Tuning a nanobody against a bacterial YkoF-like protein

The target is a bacterial protein annotated as containing a putative thiamin/hydroxymethyl pyrimidine-binding YkoF domain, and the sequence may cover only that domain. The site is mostly helical, mixing charged and hydrophobic side chains.

Target: MLITAQFSIYPLKVENYGDYVYDTVRIVKSFGLDVTVGPTSSVTYGDSELIFKAFNEVMRQFEGKVHFVFVITLSNACPKP

Starting nanobody: QVQLVESGGGLVQAGGSLRLSCAASGFISSDDIMWWYRQAPGKEREWVAAIILRDGDSWYADSVKGRFTISRDNAKNTVYLQMNSLKPEDTAVYYCNVLSFARPRRDDSYWGQGTQVTVSA

Backbone model:
Amino acid sequence: MLITAQFSIYPLKVENYGDYVYDTVRIVKSFGLDVTVGPTSSVTYGDSELIFKAFNEVMRQFEGKVHFVFVITLSNACPKP
Amino acid sequence: QVQLVESGGGLVQAGGSLRLSCAASGFISSDDIMWWYRQAPGKEREWVAAIILRDGDSWYADSVKGRFTISRDNAKNTVYLQMNSLKPEDTAVYYCNVLSFARPRRDDSYWGQGTQVTVSA
Repeated sequence: MLITAQFSIYPLKVENYGDYVYDTVRIVKSFGLDVTVGPTSSVTYGDSELIFKAFNEVMRQFEGKVHFVFVITLSNACPKP
Repeated sequence: QVQLVESGGGLVQAGGSLRLSCAASGFISSDDIMWWYRQAPGKEREWVAAIILRDGDSWYADSVKGRFTISRDNAKNTVYLQMNSLKPEDTAVYYCNVLSFARPRRDDSYWGQGTQVTVSA
């Protein structure tokens, strides 16, 4: 189903947290999803199965490298951005 | 620094096939993601397909699903795009890209020179 996903990632106890934020956006884009980067969060729109696959890969890439909080808000009620 | 070289493009008639190659030099890790974009004249770049080098898991744009197959040969640091049942609307310059996690530097989403694919009616 088509959804809007707002997401942000908060790497914990690292000095280079910006590298992880940058990598998160790049991973989502590598699944063919457009990403609008905002000051505190990012937004993507697309098929829910594709979006969840992209978010799972973000988590897999960071597994064992950094602890994080990944905040995700999903809606099926938003118009395409 | 990772450098990417695309090859395998050419002129082919509709319904034909081509195999594109993307050879990477420099350090590549199994965690890396590689993908293809294409750009037709006067149009914006279109994402085509991606592959995760770790396990070969892959994803395709709807416009190419069922016709194109992305694959990798990690021993050769090379990713392939097998293009079957080609259509005139597939005509474009095809570029590969890599998202590398194995380096200290991460801001080099580098496009190579690309390889031209032309599909005649």

Numbering runs sequentially along each chain, not by an antibody scheme. All structures and effects on binding here come from computational prediction, not measurement. Each mutant of the binder is compared with the template, the best design so far.

Q: What does W35→N/I52→W do?

A: It brings a large predicted loss. In the template, CDR1's W35 rests on target S30 and CDR2's I52 on target E57. One side chain shrinks and the other grows, but the mutant has no reliable pose to show which matters.

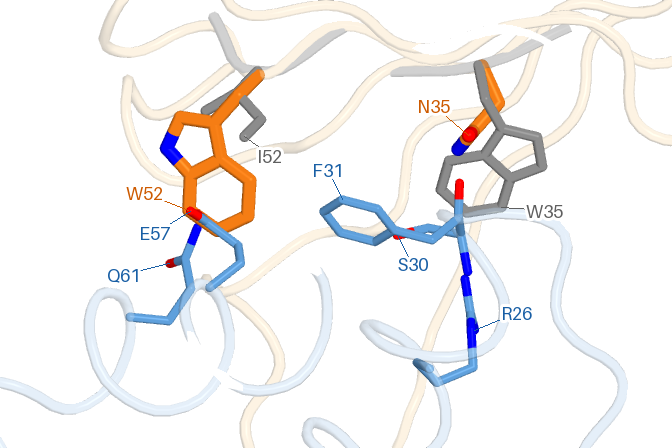
W35→N/I52→W laid onto the template's pose near target S30 and E57, with old side chains gray, new ones orange and target residues blue. In every panel, a dashed line is a polar contact in that particular model; a bond that most other predictions lack is treated as absent in the text.

Q: How does S58→G/L99→Y/R106→Y fare?

A: It comes out behind in the prediction. In CDR3, L99 lies against target R26 and I27 while R106 grazes R26; CDR2's S58 has no stable contact. Tyrosine may be too bulky at 99, though the mutant's placement is too uncertain to tell.

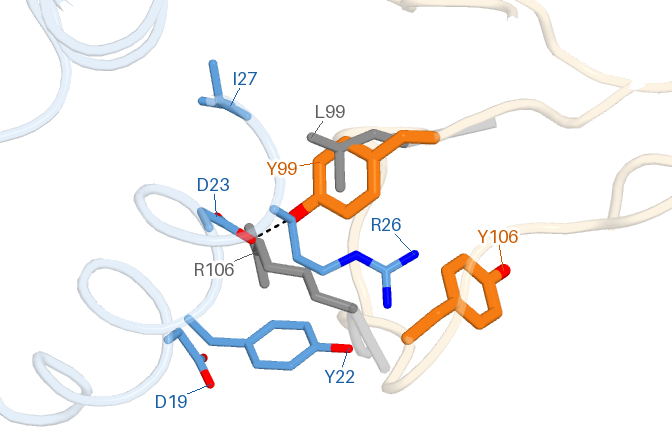
L99→Y/R106→Y near target D23, R26 and I27.

Q: What about S58→R/F101→Y?

A: This is expected to hurt badly. CDR3's F101 sits against target D23, I27 and Q61, where an added hydroxyl might be hard to accommodate. With no dependable pose, the new arginine could equally be responsible.

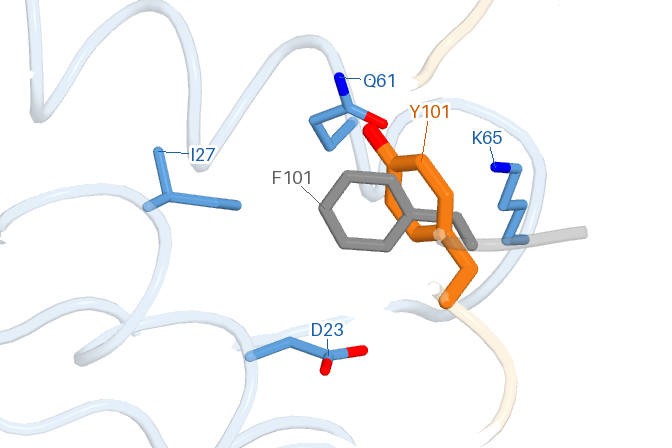
F101→Y laid onto the template's pose near target D23, I27 and Q61.

Q: What follows from W35→Q/R105→G?

A: A predicted gain, and this becomes the template. Q35 still touches target S30. CDR3's R105 had no lasting contact, whereas G105 hydrogen-bonds through its backbone to target D19's backbone and to D23. Binder F101 gains contact with target R26, P104 meets target Y20, and R106's backbone bonds to R26.

These gains come despite binder W47 losing its bond to target S30's backbone and L99 easing off target R26 and I27. Glycine's flexibility plausibly lets CDR3 settle against the helix, though neither mutation is tested alone.

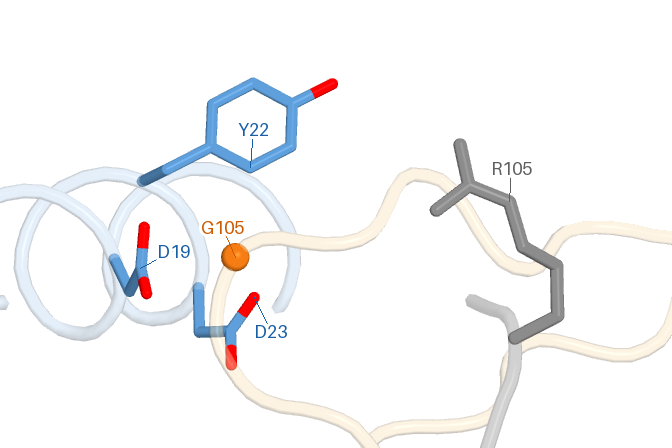
R105→G near target D19, Y22 and D23, with the old binder laid onto the new pose.

Q: What does P104→L do?

A: It is predicted to be harmful. Leucine keeps this CDR3 position's contact with target Y20 and reaches F62 and K65 too, but binder G105 loses its backbone bond to target D19. The extra packing may come at the cost of the loop's fit.

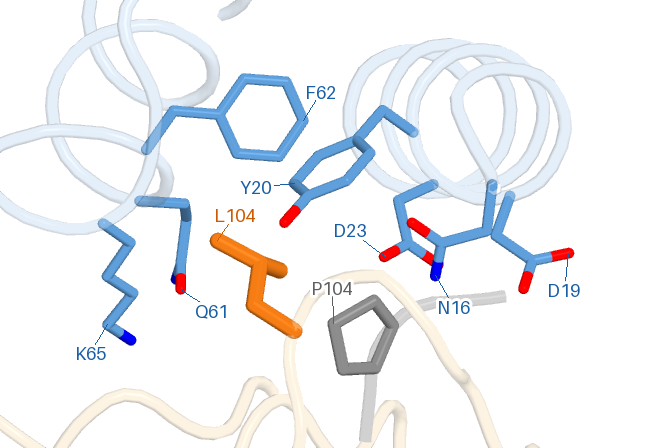
P104→L near target D19, Y20, F62 and K65.

Q: How does Q35→W/L99→E/G105→R fare?

A: It falls far behind in the prediction, without a trustworthy pose. It undoes both adopted mutations, removing the glycine that bonds to target D19 and D23. It also puts a charge at 99, where leucine only brushes target R26 and S30.

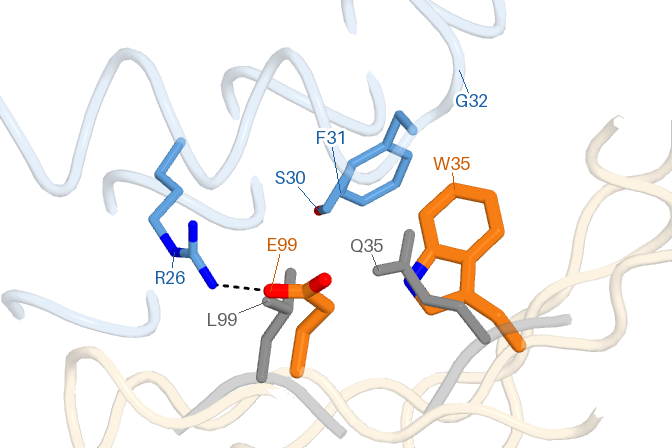
Q35→W/L99→E near target R26, S30 and F31.

Q: What about R54→T/W59→I/L99→P?

A: The predicted loss is large, and the binder cannot be placed with confidence. In CDR2, R54 forms a salt bridge with target E57, while W59 covers target S30, F31 and L50 and bonds to S30's backbone. Losing the charge or the ring could be costly, as could proline's constraint on CDR3.

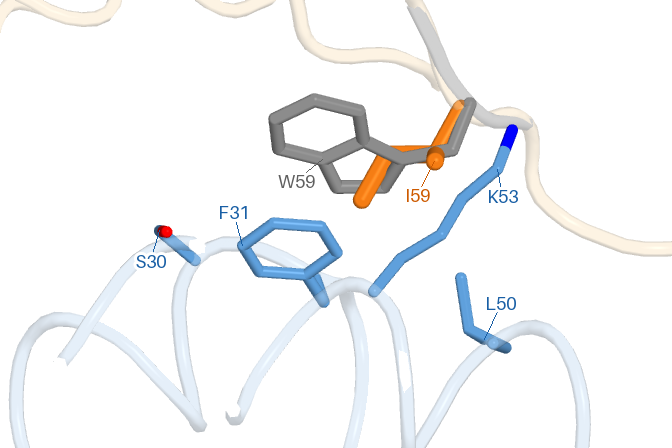
W59→I laid onto the template's pose near target S30, F31, L50 and K53.

Q: What follows from D108→S?

A: It is predicted to be harmless but no better, so the template stays. CDR3's D108 hardly meets target R26, while serine hydrogen-bonds to both D23 and R26, and packing grows elsewhere. However, binder S100 and G105 lose backbone bonds to target R26 and D19 respectively, and F101 leaves R26. The changes seem to cancel.

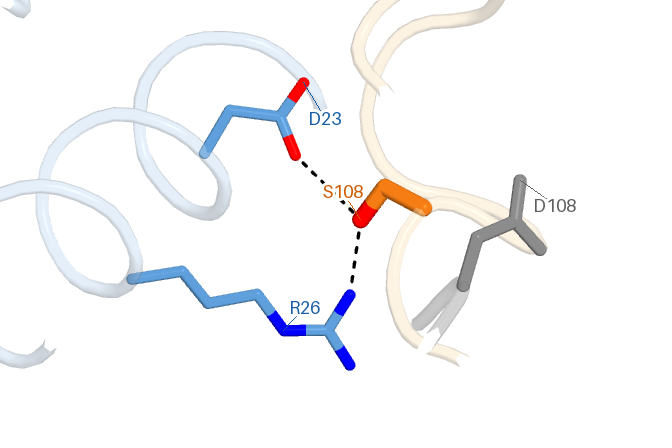
D108→S near target D23 and R26.

Q: What does I33→N/G105→S do?

A: It is expected to hurt. In CDR1, N33 turns packing on target S30 into a hydrogen bond, and binder R103 gains a salt bridge with target D23. Yet S105 loses glycine's bonds to target D19 and D23, P104 leaves target Y20, and R106's backbone releases target R26. Even a small side chain at 105 may unseat the loop.

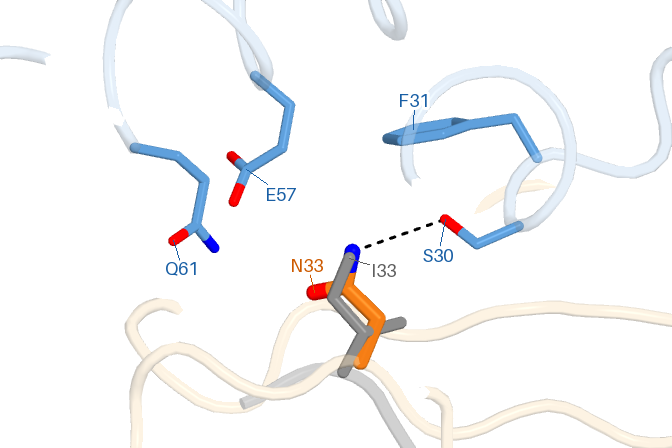
I33→N near target S30 and F31.

Q: How does F101→Y/R106→H fare?

A: The result is a predicted loss. H106 keeps the backbone bond to target R26. Y101 still lies against target R26, I27 and Q61, but loses phenylalanine's contact with D23 and its backbone bond to K65. That points toward the tyrosine, without isolating it.

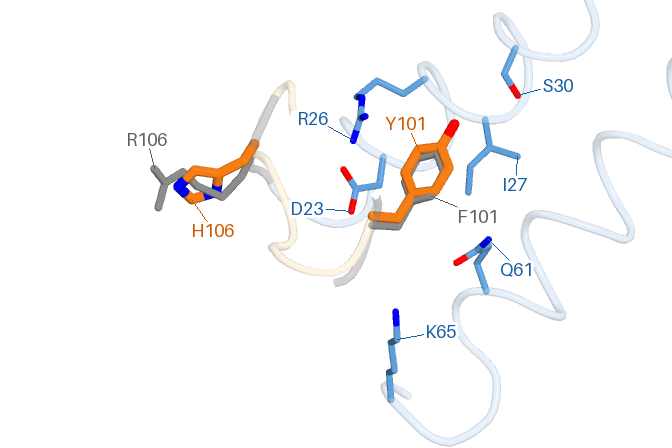
F101→Y/R106→H near target D23, R26, I27 and K65.

Q: What about D108→Y?

A: It comes out behind in the prediction. Both residues only skim target R26, so the contacts leave this unexplained.

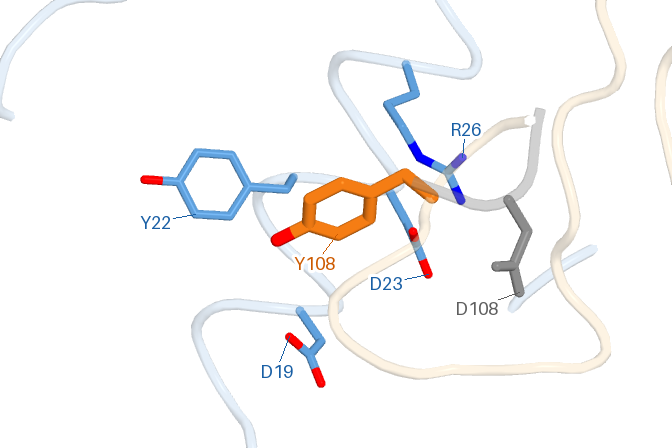
D108→Y near target Y22, D23 and R26.

Q: What follows from Q35→N/D55→E/A102→G?

A: It is predicted to be very harmful, and no firm pose emerges. In the template, Q35 touches target S30, CDR2's D55 pairs with target R60, and CDR3's A102 grazes target K65. These conservative-looking swaps alter reach and flexibility, but their effects cannot be separated.

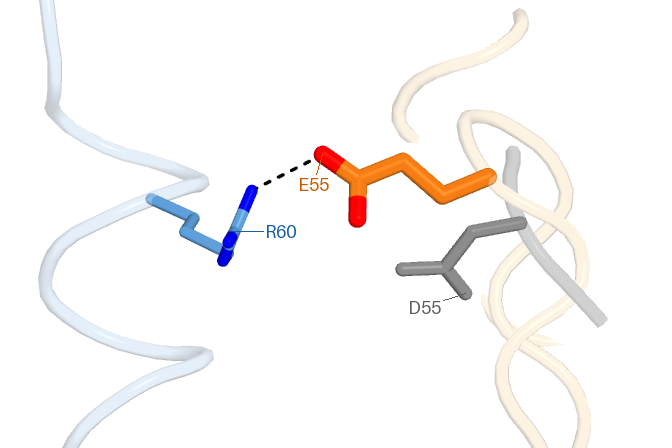
D55→E beside target R60.

Q: What does A50→N do?

A: It is predicted to be helpful and is carried forward. CDR2's A50 scarcely reaches target S30, whereas asparagine hydrogen-bonds to that residue's backbone. Framework W47 regains its own bond there as well. A short amide apparently has the reach and polarity to engage this exposed backbone.

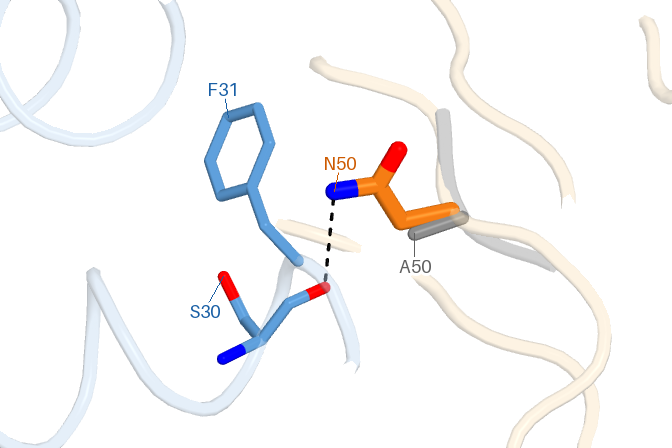
A50→N near target S30 and F31.

Q: How does I52→K/S100→Q/D107→W fare?

A: It is expected to hurt severely. In the template, I52 leans on target E57, S100's backbone bonds to target R26, and D107 rests on target Y22. Lysine near a glutamate looks attractive, but all the replacements are larger and may crowd the interface. No convincing pose is available to check.

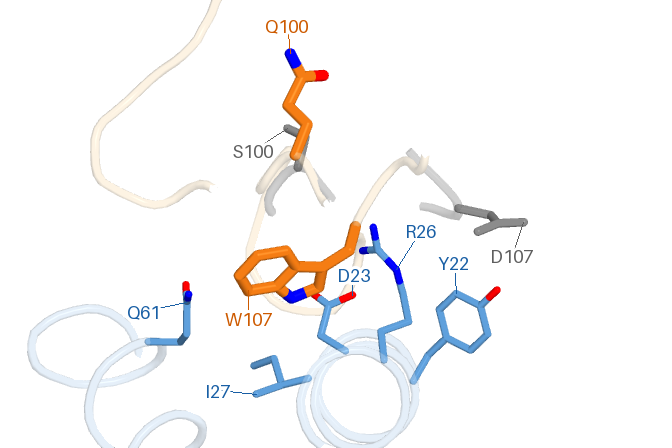
S100→Q/D107→W laid onto the template's pose near target Y22, D23 and R26.

Q: What about R54→K/D108→S?

A: It is a predicted loss. K54 gives up arginine's salt bridge with target E57 and its packing on R60, yet stays near R60's like charge. S108 loses the backbone bond that D108 now makes to target R26. Binder I33, F101 and D107 also shed packing. Since D108→S alone was neutral on an earlier template, lysine is the likelier cause.

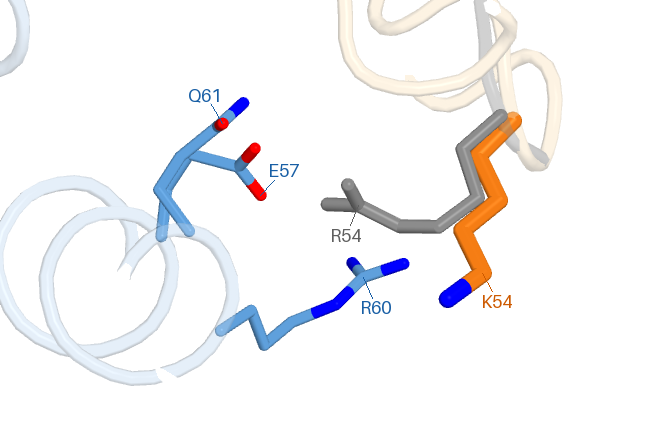
R54→K near target E57, R60 and Q61.

Q: What follows from W59→Y/P104→L?

A: The pair comes out ahead in the prediction and becomes the template. Y59 keeps tryptophan's contacts with target F31, L50 and K53, so a smaller aromatic ring seems sufficient. L104 meets target D19 as well as Y20, rather than reaching F62 and K65 as it did before. Leucine alone was a predicted loss earlier, so either the tyrosine carries the gain or leucine's effect depends on its setting.

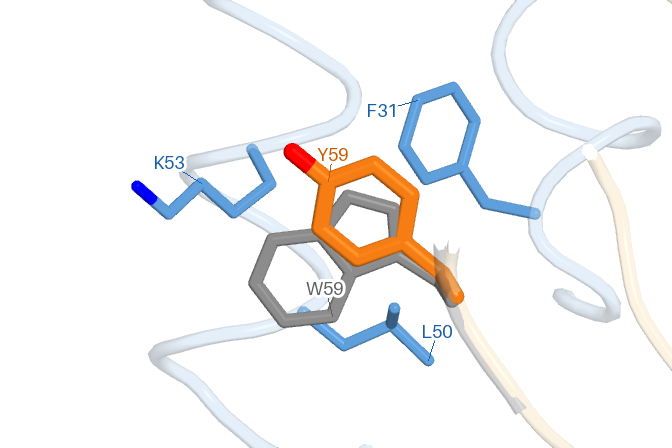
W59→Y near target F31, L50 and K53.

Q: What does I28→L/D31→N/Q35→V do?

A: This CDR1 set is expected to help and is kept. Position 28 has no persistent target contact either way. N31 keeps the backbone bond to target Q61 and adds packing there, while giving up aspartate's salt bridge with target K65. V35 touches target S30 less than glutamine did. These contacts do not clearly account for the gain.

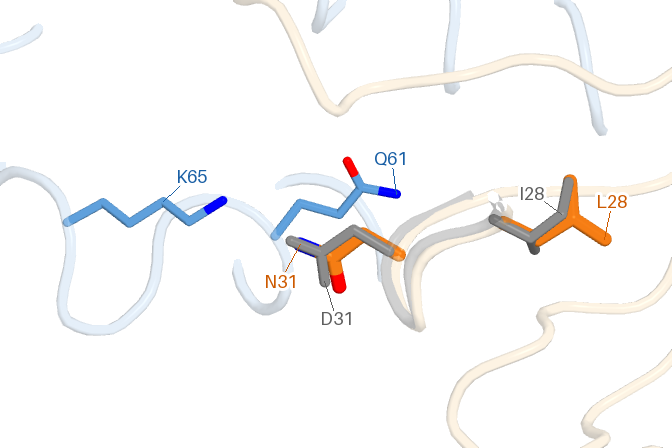
I28→L/D31→N near target Q61 and K65.

Q: How does F101→S/R106→L fare?

A: It is predicted to be harmful. Serine abandons the ring's packing on target D23, R26 and I27 and merely brushes Q61 and K65. Binder positions 106 and 100 both lose backbone bonds to target R26. Binder L99 moves onto target R26 and I27, but apparently cannot compensate.

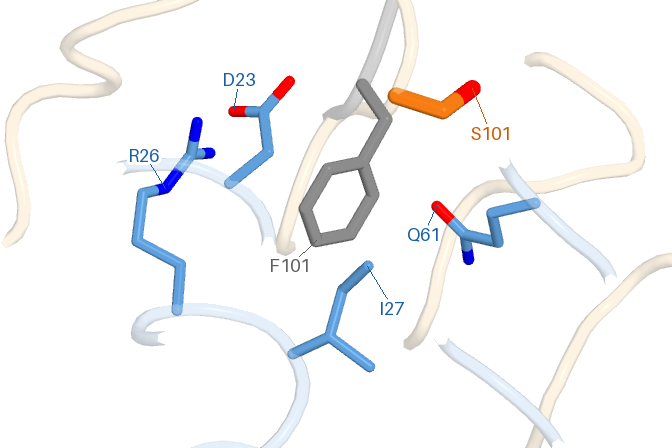
F101→S near target D23, R26, I27 and Q61.

The best design overall carries I28→L/D31→N/W35→V/A50→N/W59→Y/P104→L/R105→G. It comes out far ahead of the start in the prediction, with a confidently modelled interface.

Final nanobody: QVQLVESGGGLVQAGGSLRLSCAASGFLSSNDIMVWYRQAPGKEREWVANIILRDGDSYYADSVKGRFTISRDNAKNTVYLQMNSLKPEDTAVYYCNVLSFARLGRDDSYWGQGTQVTVSA

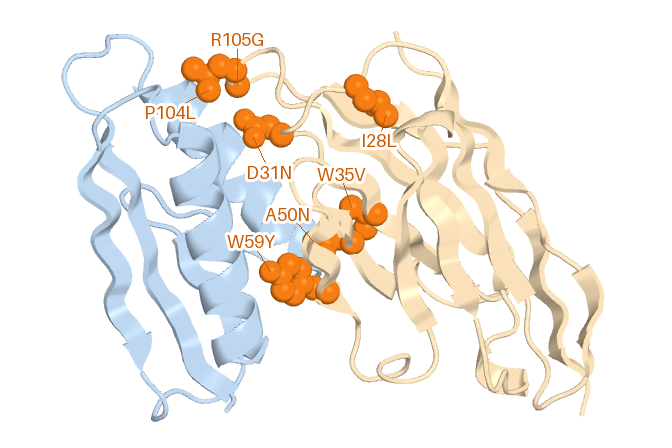
The final complex, with the target pale blue, the binder pale orange and side chains that differ from the start as orange spheres.

The predictions favor a CDR3 that lies close along the target helix from D19 to I27. Glycine at binder 105 offers its backbone to target D23, and the backbones of binder 100, 106 and 108 bond to target R26. Phenylalanine at 101 covers target D23, R26, I27 and Q61, flanked by binder L104 on target D19 and Y20 and binder D107 on target Y22.

Around target S30 and F31, the predictions favor asparagine at binder 50 and tryptophan at 47 for bonding to S30's backbone, with isoleucine at 33 for packing. They favor an aromatic ring at binder 59 over target F31, L50 and K53. Target E57 is met by binder I52 and a salt bridge from R54, and target Q61 by binder N31.

The predictions argue against replacing binder F101, G105 or R54, even with similar residues, and against bulkier side chains at 52, although these lessons come from combined mutations. Tyrosine at 108 is disfavored on its own. New contacts deserve caution when they cost CDR3 its backbone hydrogen bonds.